Mutating a minibinder against ExoI

The target was succinoglycan biosynthesis protein ExoI from Pseudomonadota, possibly a single domain of it.

Target sequence: MGARMRYASAALVAVLAACTPEPAKQAEPMMADSGVVSEIVGVATVSDGSTIRIGQRRIRFDGVATPGQGSMCGDVNVYRGAADALRQITRSNQVSCRISDAPDSSGRDIAQCSVEGADLGEYMVTNGWAREVPRDSGGAYAEEEAAARVAGLGVWNASCPANLWRGRDYSE

Starting binder sequence: MKKKLSPKEIKEEIAKTKKRLKEVAEKIEEDEKEAKKKAKDDGLSEEERARARVFSIGSPGLYFYPFLYTQLLKELAALLAAQ

Predicted structure:
């Protein structure tokens, strides 16, 4: 069972096999308009699957969205599931965030956050806990989301209702 | 990116990344062994186990460390290309 949950390892093999044919998409790996004004590192507490707090700063992951409160896929609470998946990482690791120059409308900092150099937004998309917001990400997570959709992971599972993302436009 | 690493710095980063890959691989192996031991006594059906995999339910080491390993491989490939 655990060995088959190595779909990341299977994706690893596929990534190795595909590394040479994707030169153009990797030429500009950064978020299109970084606008980074500060970097912080610290112990994070998790508010939801895309929102953390480090010290006094409330931080939203740039370019991704996670299910809202009350979201269910069958009997799985995917709002809580996304938050728990993130807590499992942040409980044992400090988080590094590169904070953008402007907060969101609710006063949260917008940032790209990582653990051990691995992008947490990408992680959440890869496991099917988040979707990309292309308007904000510029397509940075499109391949990860497509893979999660094909594999039926998390919010892409057949048990999830069609209206899971109610009222949010991701058509970009 | 205008910043360039010297040839010596690239070699040092390659060595560090290879060491980190080994450490993460060992952690993955440890977590997989523990998961197999627990699966023998957890009483779950195969359907319940499949659902646990879909929703990343279980030890955090079964999901984050494989992802981290992939990220480190990408970093190593970039360093080797810069050599």
């Amino acid at each position: 069972m655990g060995a088959r949950m190595r779909y990341a390892s299977a994706a690893l093999v596929a990534v190795l096999a595909a590394c040479t044919p994707e030169p153009a998409k990797q030429a500009e790996p950064m978020m299109a308009d970084s606008g980074v004004v500060s970097e912080i590192v610290g112990v994070a507490t998790v508010s939801d699957g895309s929102t953390i707090r480090i010290g006094q700063r409330r931080i939203r992951f740039d370019g991704v969205a996670t299910p809202g409160q009350g979201s269910m896929c069958g009997d799985v609470n995917v709002y809580r599931g996304a938050a728990d998946a993130l807590r499992q990482i942040t409980r044992s690791n400090q988080v590094s965030c590169r904070i953008s120059d402007a907060p969101d409308s609710s006063g949260r900092d917008i940032a790209q956050c990582s653990v051990e150099g691995a992008d947490l937004g990408e992680y959440m998309v890869t496991n099917g806990w988040a979707r990309e917001v292309p308007r904000d990400s510029g397509g940075a997570y499109a391949e990860e989301e497509a893979a999660a959709r094909v594999a039926g992971l998390g919010v892409w599972n057949a048990s999830c209702p069609a209206n899971l993302w109610r009222g949010r436009d991701y058509s970009e | 990116m205008k910043k360039k690493l010297s040839p010596k710095e690239i070699k040092e980063e390659i060595a560090k990344t290879k060491k980190r890959l080994k450490e993460v691989a060992e952690k993955i192996e440890e977590d997989e062994k523990e998961a197999k031991k627990k699966a023998k006594d957890d009483g779950l059906s195969e359907e319940e186990r499949a659902r646990a995999r879909v929703f990343s339910i279980g030890s955090p080491g079964l999901y984050f460390y494989p992802f981290l390993y992939t990220q480190l491989l990408k970093e190593l490939a970039a360093l080797l290309a810069a050599q």

All structures here were modeled, so every effect on binding is a prediction, not a measurement.

The first mutant put proline in place of the binder's Val54 and arginine in place of Gln71. Val54, in the second helix, lay against target Leu153 and Asn157 and shared a backbone hydrogen bond with Gly154. Gln71, in the third helix, touched target Ala118 and hydrogen-bonded to Glu122. Computed binding went down. The binder docked differently, with Arg71 salt-bridged to Glu122 and Pro54 only grazing target Gln88. Proline may have distorted the backbone that met Gly154, though neither mutation was tested alone.

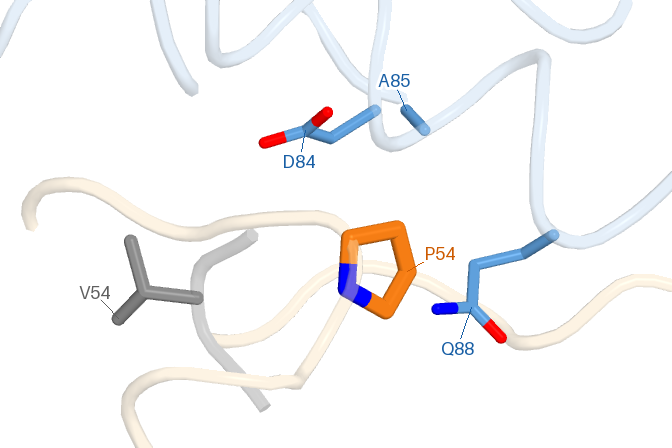
Proline in place of Val54 near target Asp84, Ala85 and Gln88, with the old binder overlaid on the new pose; old side chains are gray, new ones orange and target residues blue. Only one of the repeated predictions is pictured each time, with dashes for its possible hydrogen bonds; the text follows the consensus of the predictions, so the two can differ.

The second mutant had phenylalanine in place of the binder's Ala52, which had no stable contact, and alanine in place of Leu73, which brushed target Leu16. The pair lowered computed binding. Phe52 reached target Cys73, Val76, Val78, Gly154 and Asn157, but Ala73 lost touch, Val54 lost Leu153 and Gly154, and binder Arg51 lost its salt bridge to target Asp75. The new ring perhaps crowded a patch already occupied by binder Phe55.

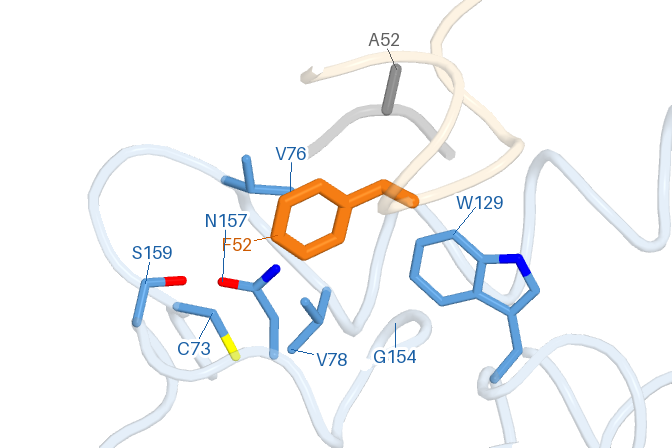
Phenylalanine in place of Ala52 near target Cys73, Val76 and Val78, with the old binder overlaid.

Next came lysine in place of Arg20 and glutamine in place of Glu32, both in the binder's first helix. Arg20 rested against target Glu116 in a salt bridge, while Glu32 skimmed target Arg6. Computed binding went down sharply. Lys20 kept the bridge without the close packing, and Gln32 grazed Arg6 and Tyr7. The binder moved, parting Arg51 from target Asp75, Phe55 from Cys73 and Ser56 from Trp129. Those distant losses may explain the drop, but cannot be assigned to either mutation.

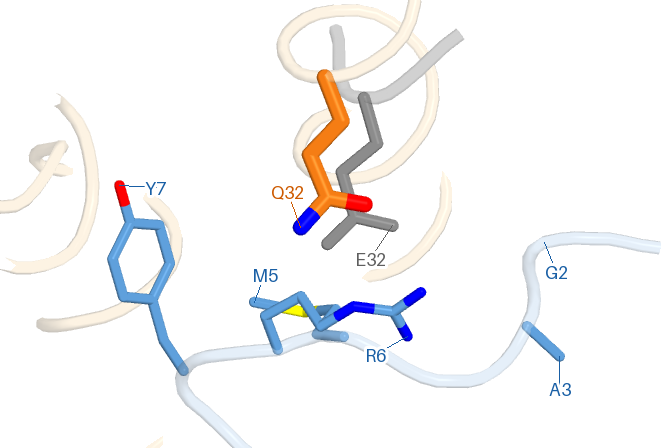
Glutamine in place of Glu32 near target Met5, Arg6 and Tyr7.

Another mutant placed tyrosine instead of the binder's Val54, beside target Leu153, Gly154 and Asn157. Computed binding fell. In a different docking arrangement, Tyr54 met target Val76, Gly81 and Trp129 and hydrogen-bonded to Asp84, giving up the backbone bond to Gly154. A stiff, bulky ring probably fitted poorly at the original site.

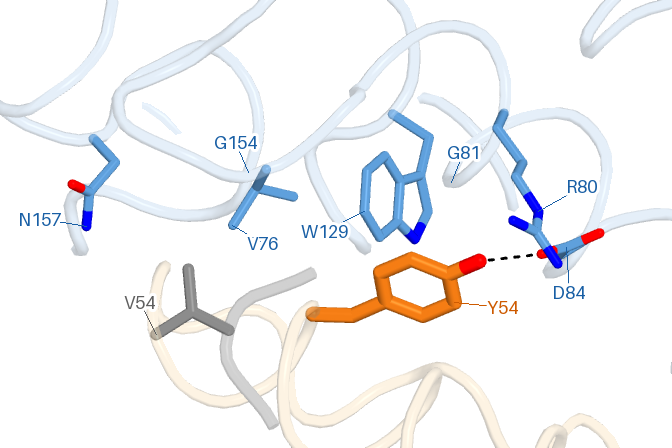
Tyrosine in place of Val54 near target Val76, Asp84 and Trp129.

Lysine was then tried in place of the same Val54, again facing the target loop around Gly154. Computed binding went up, and this mutant became the current lead. Lys54 kept the backbone bond to Gly154 and added a hydrogen bond to the backbone of target Ala151. A flexible side chain with a polar tip can apparently find a partner here without disturbing the backbone pairing.

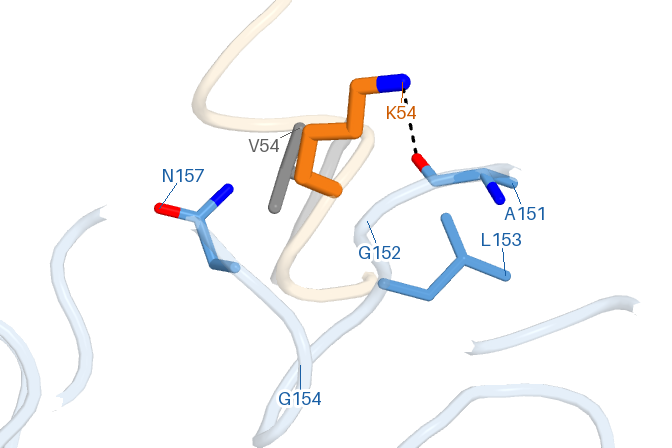
Lysine in place of Val54 near target Ala151, Leu153 and Gly154.

The following mutant had tyrosine in place of both Arg20, the binder's salt-bridge partner for target Glu116, and Lys54, which bonded to target Ala151 and Gly154. There was a steep fall in computed binding. The complex could not be modeled reliably, leaving the new contacts unknown. Losing the charge at position 20 and restoring a ring at 54 could both have contributed.

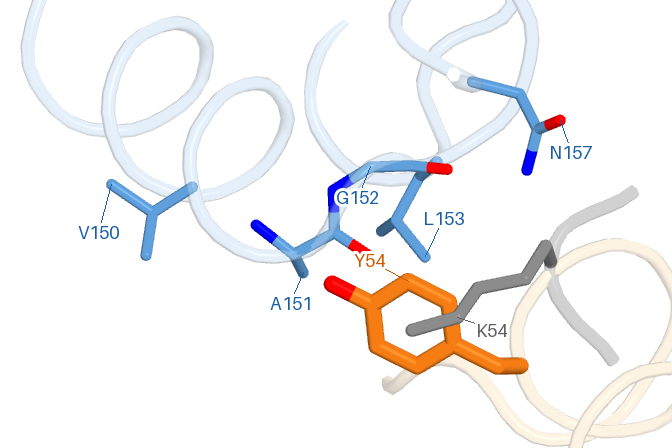
Tyrosine in place of Lys54, overlaid on the earlier pose near target Ala151, Leu153 and Asn157.

Glutamate in place of the binder's Gln71 was paired with serine in place of Ala77. Gln71 touched target Ala118 and hydrogen-bonded to Glu122, whereas Ala77 had no lasting partner. Computed binding dropped heavily, and no trustworthy arrangement emerged. Repulsion between Glu71 and the target's Glu122 is a plausible cause, although Ser77 may have played a part.

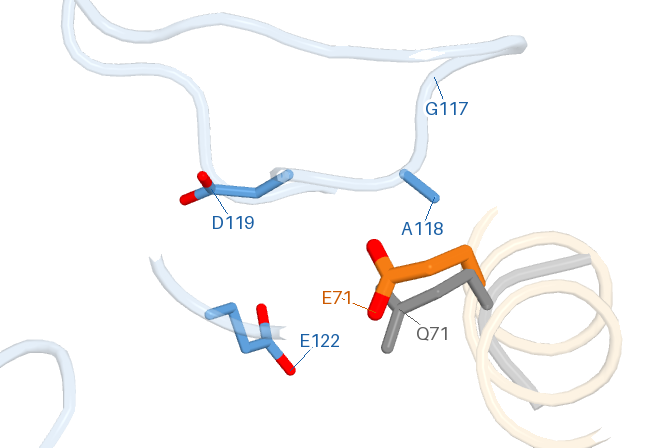
Glutamate in place of Gln71, overlaid on the earlier pose near target Ala118, Asp119 and Glu122.

One mutant carried only asparagine in place of Gly61, a residue in the binder's third helix with no regular target contact. Computed binding went far down. The binder shifted, yet Asn61 found no partner either, so its contacts do not explain the loss. Glycine's small size may matter to the binder's own shape.

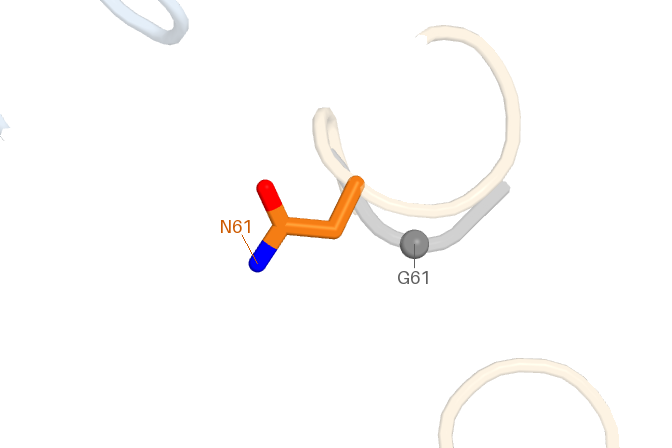
Asparagine in place of Gly61, with no target residue close enough to draw.

Glycine then went in place of Ser56, a binder loop residue that hydrogen-bonded to target Asn127 and leaned on Trp129. Computed binding held about level, and the current lead stayed. Gly56 only brushed target Gln88 and Trp129, while a shift brought binder Phe64 against target Ala118. That gain may have offset the loss, or the serine contributed little.

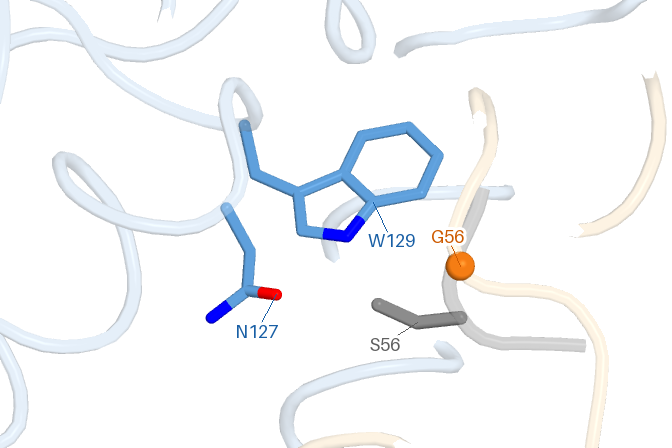
Glycine in place of Ser56 near target Asn127 and Trp129.

The next mutation was glutamine in place of the binder's Lys54, which bonded to the backbones of target Ala151 and Gly154. It left computed binding essentially unchanged, and lysine was retained. With some repositioning, Gln54 kept the Gly154 bond and exchanged Ala151 for a hydrogen bond to target Asn157. This suggests that flexibility and hydrogen bonding matter more here than positive charge.

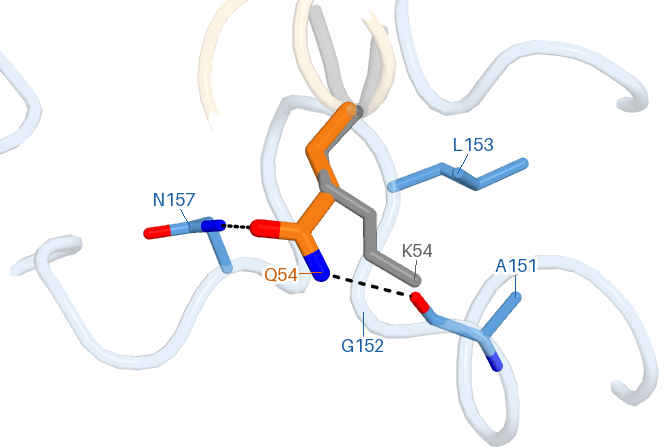
Glutamine in place of Lys54 near target Ala151 and Asn157, with the old binder overlaid.

Two mutations in the binder's third helix followed: glutamine in place of Phe64, which nestled among target Ile89, Val115 and Tyr123, and methionine in place of Leu68, which touched target Glu116. Computed binding went down by a wide margin. Gln64 met Ile89 and hydrogen-bonded to the backbone of target Gln88, while Met68 touched Ile89 and Glu116. Binder Tyr63 and Lys74 gained partners, and Ser56 left target Trp129. Removing the ring from a hydrophobic patch was probably costly, though the methionine's share is unknown.

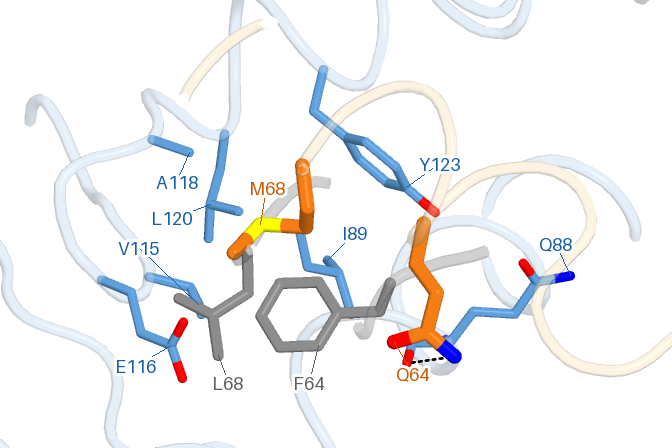
Glutamine in place of Phe64 and methionine in place of Leu68 near target Gln88, Ile89, Val115 and Glu116.

Isoleucine in place of the binder's Arg49 came together with lysine in place of Gln71. Arg49 had no stable target contact, and Gln71 met target Ala118 and Glu122. Computed binding rose, so both mutations joined Lys54 in the current lead. Lys71 formed a salt bridge with Glu122, while Ile49 remained out of contact. As the binder resettled, Ser56 hydrogen-bonded to target Trp129, Tyr63 reached Tyr123 and Phe64 reached Ala118. Charge pairing is an appealing explanation, but an indirect effect of Ile49 cannot be excluded.

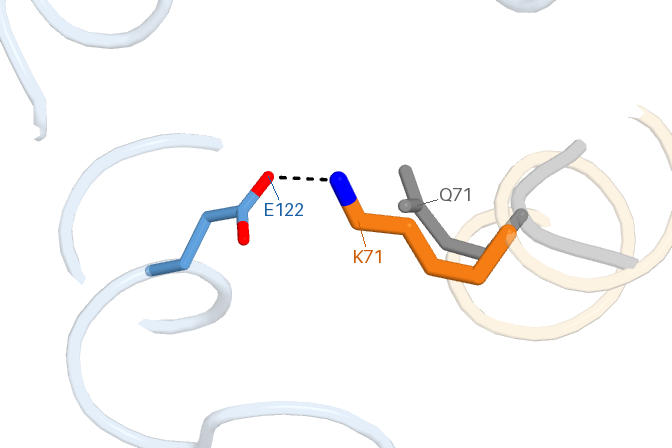
Lysine in place of Gln71 near target Glu122, with the old binder overlaid.

A further mutant had threonine in place of the binder's Ser6 and asparagine in place of Gly61, neither of which consistently touched the target. Down went computed binding. Thr6 found no partner, and Asn61 grazed target Gln88. Lys71 moved against target Glu122, but binder Gly58 lost its backbone hydrogen bond to Gln88, perhaps because the added side chain disturbed the nearby loop.

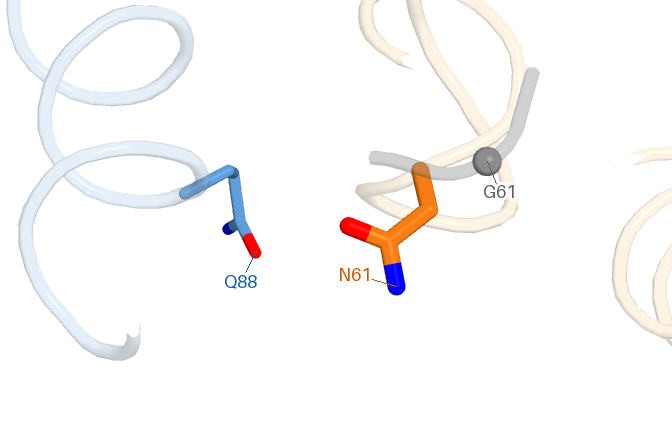
Asparagine in place of Gly61 near target Gln88.

Asparagine in place of Gly61 was also combined with glutamine in place of Pro66, another third-helix binder residue without a regular partner. Computed binding declined. Gln66 reached target Tyr7, Asn61 brushed Gln88 and Lys71 leaned on Glu122. However, the Gly58 bond to Gln88, the Ser56 bond to Trp129 and the Tyr63 contact with target Tyr123 all disappeared. Either mutation could have altered how the helix sat.

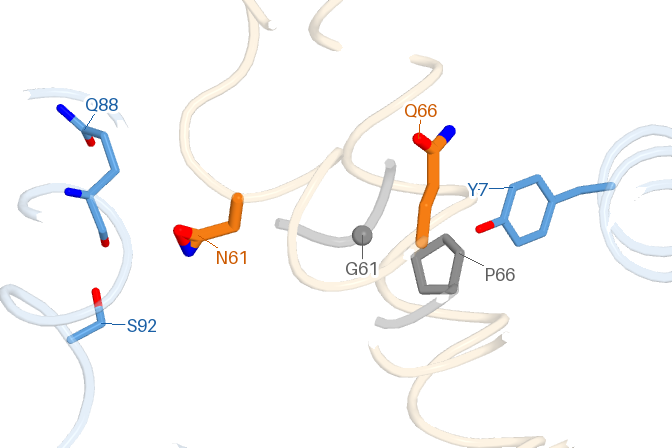
Glutamine in place of Pro66 and asparagine in place of Gly61 near target Tyr7, Gln88 and Ser92.

Glutamate in place of Lys16 reversed a charge in the binder's first helix, at a position with no lasting target contact. Computed binding stayed about the same, and the mutation was not kept. The binder moved somewhat, but Glu16 also lacked a partner, which probably explains the tolerance.

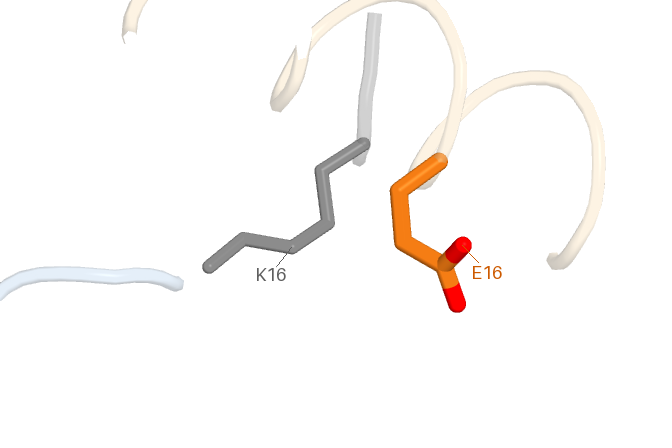
Glutamate in place of Lys16, with no target residue close enough to draw.

Tyrosine in place of the binder's Phe64 added a hydroxyl to the ring lying among target Ile89, Val115, Ala118 and Tyr123. Computed binding plunged. Tyr64 kept Ile89 and Val115 and hydrogen-bonded to target Glu116, but left Ala118 and Tyr123. Although binder Tyr63 and Lys71 gained contacts, Arg20 lost its bond to the Glu116 backbone, and Gly58 and Pro60 let go of target Gln88. As with glutamine, a polar group seems to have drawn this side chain away from its hydrophobic seat.

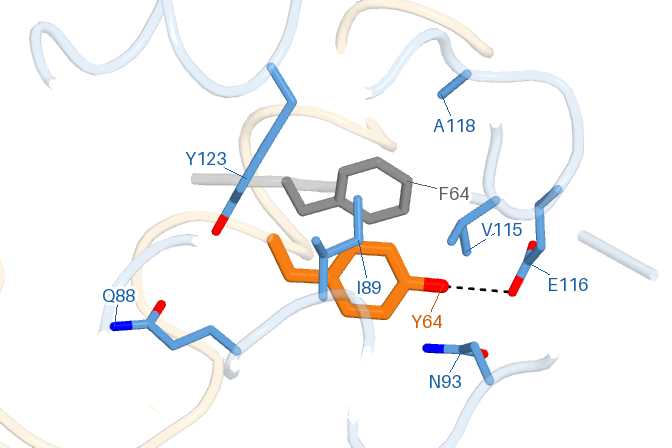
Tyrosine in place of Phe64 near target Ile89, Val115, Glu116 and Tyr123.

Leucine in place of the binder's Asp31 was then tried with asparagine in place of Gly61, both at positions lacking stable target contacts. The result was a large drop in computed binding. Leu31 stayed out of contact, Asn61 skimmed target Gln88 and Ile89, and Lys71 leaned on Glu122. Gly58 again lost its bond to Gln88, and Tyr63 left target Tyr123. Asn61 is the likely suspect, since it also did badly alone, though Leu31 may have added to the loss.

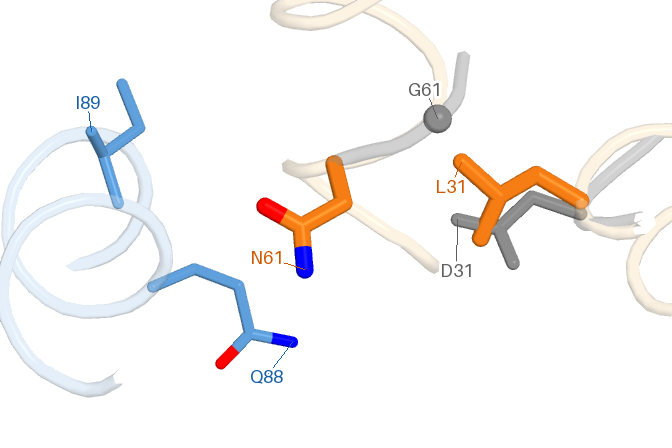
Asparagine in place of Gly61 and leucine in place of Asp31, with target Gln88 and Ile89 and the old binder overlaid.

The best design overall carried isoleucine in place of Arg49, lysine in place of Val54 and lysine in place of Gln71. Its computed binding was far above that of the starting binder, and its interface was modeled with confidence.

Final binder sequence: MKKKLSPKEIKEEIAKTKKRLKEVAEKIEEDEKEAKKKAKDDGLSEEEIARARKFSIGSPGLYFYPFLYTKLLKELAALLAAQ

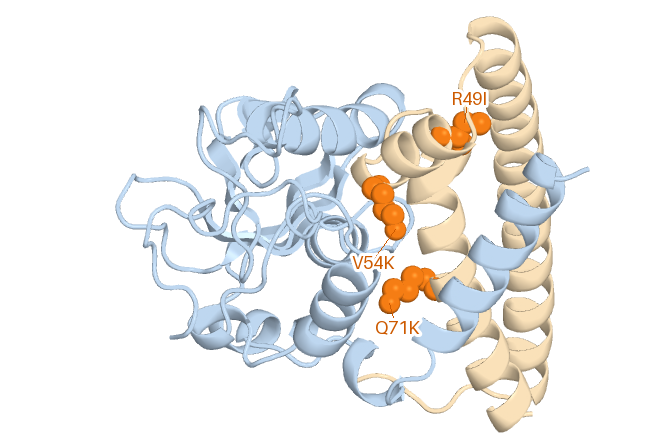
The final complex, with the target pale blue, the binder pale orange and the mutated side chains as orange spheres.

Against this target, the predictions favor a hydrophobic center edged by polar and charged contacts. Binder position 64 did best with phenylalanine against target Ile89, Val115, Ala118 and Tyr123. Binder Phe55, on target Cys73, Val76 and Trp129, and Phe67, on Ala118, Tyr123 and Thr126, also carried the interface, although neither was mutated. Position 54 suited a flexible polar side chain, lysine or glutamine, that preserved the backbone bond to target Gly154. Positive binder residues matched the target's acids: Arg20 with Glu116, Arg51 with Asp75 and Lys71 with Glu122.

The predictions also favor keeping glycine at binder position 61, near the contacts that Gly58 and Pro60 made with target Gln88. They argue against polar groups at 64, tyrosine at 54 and asparagine at 61. Less certainly, because these came with other mutations, they discourage proline at 54, a bulky ring at 52, an acid at 71 and replacing Arg20.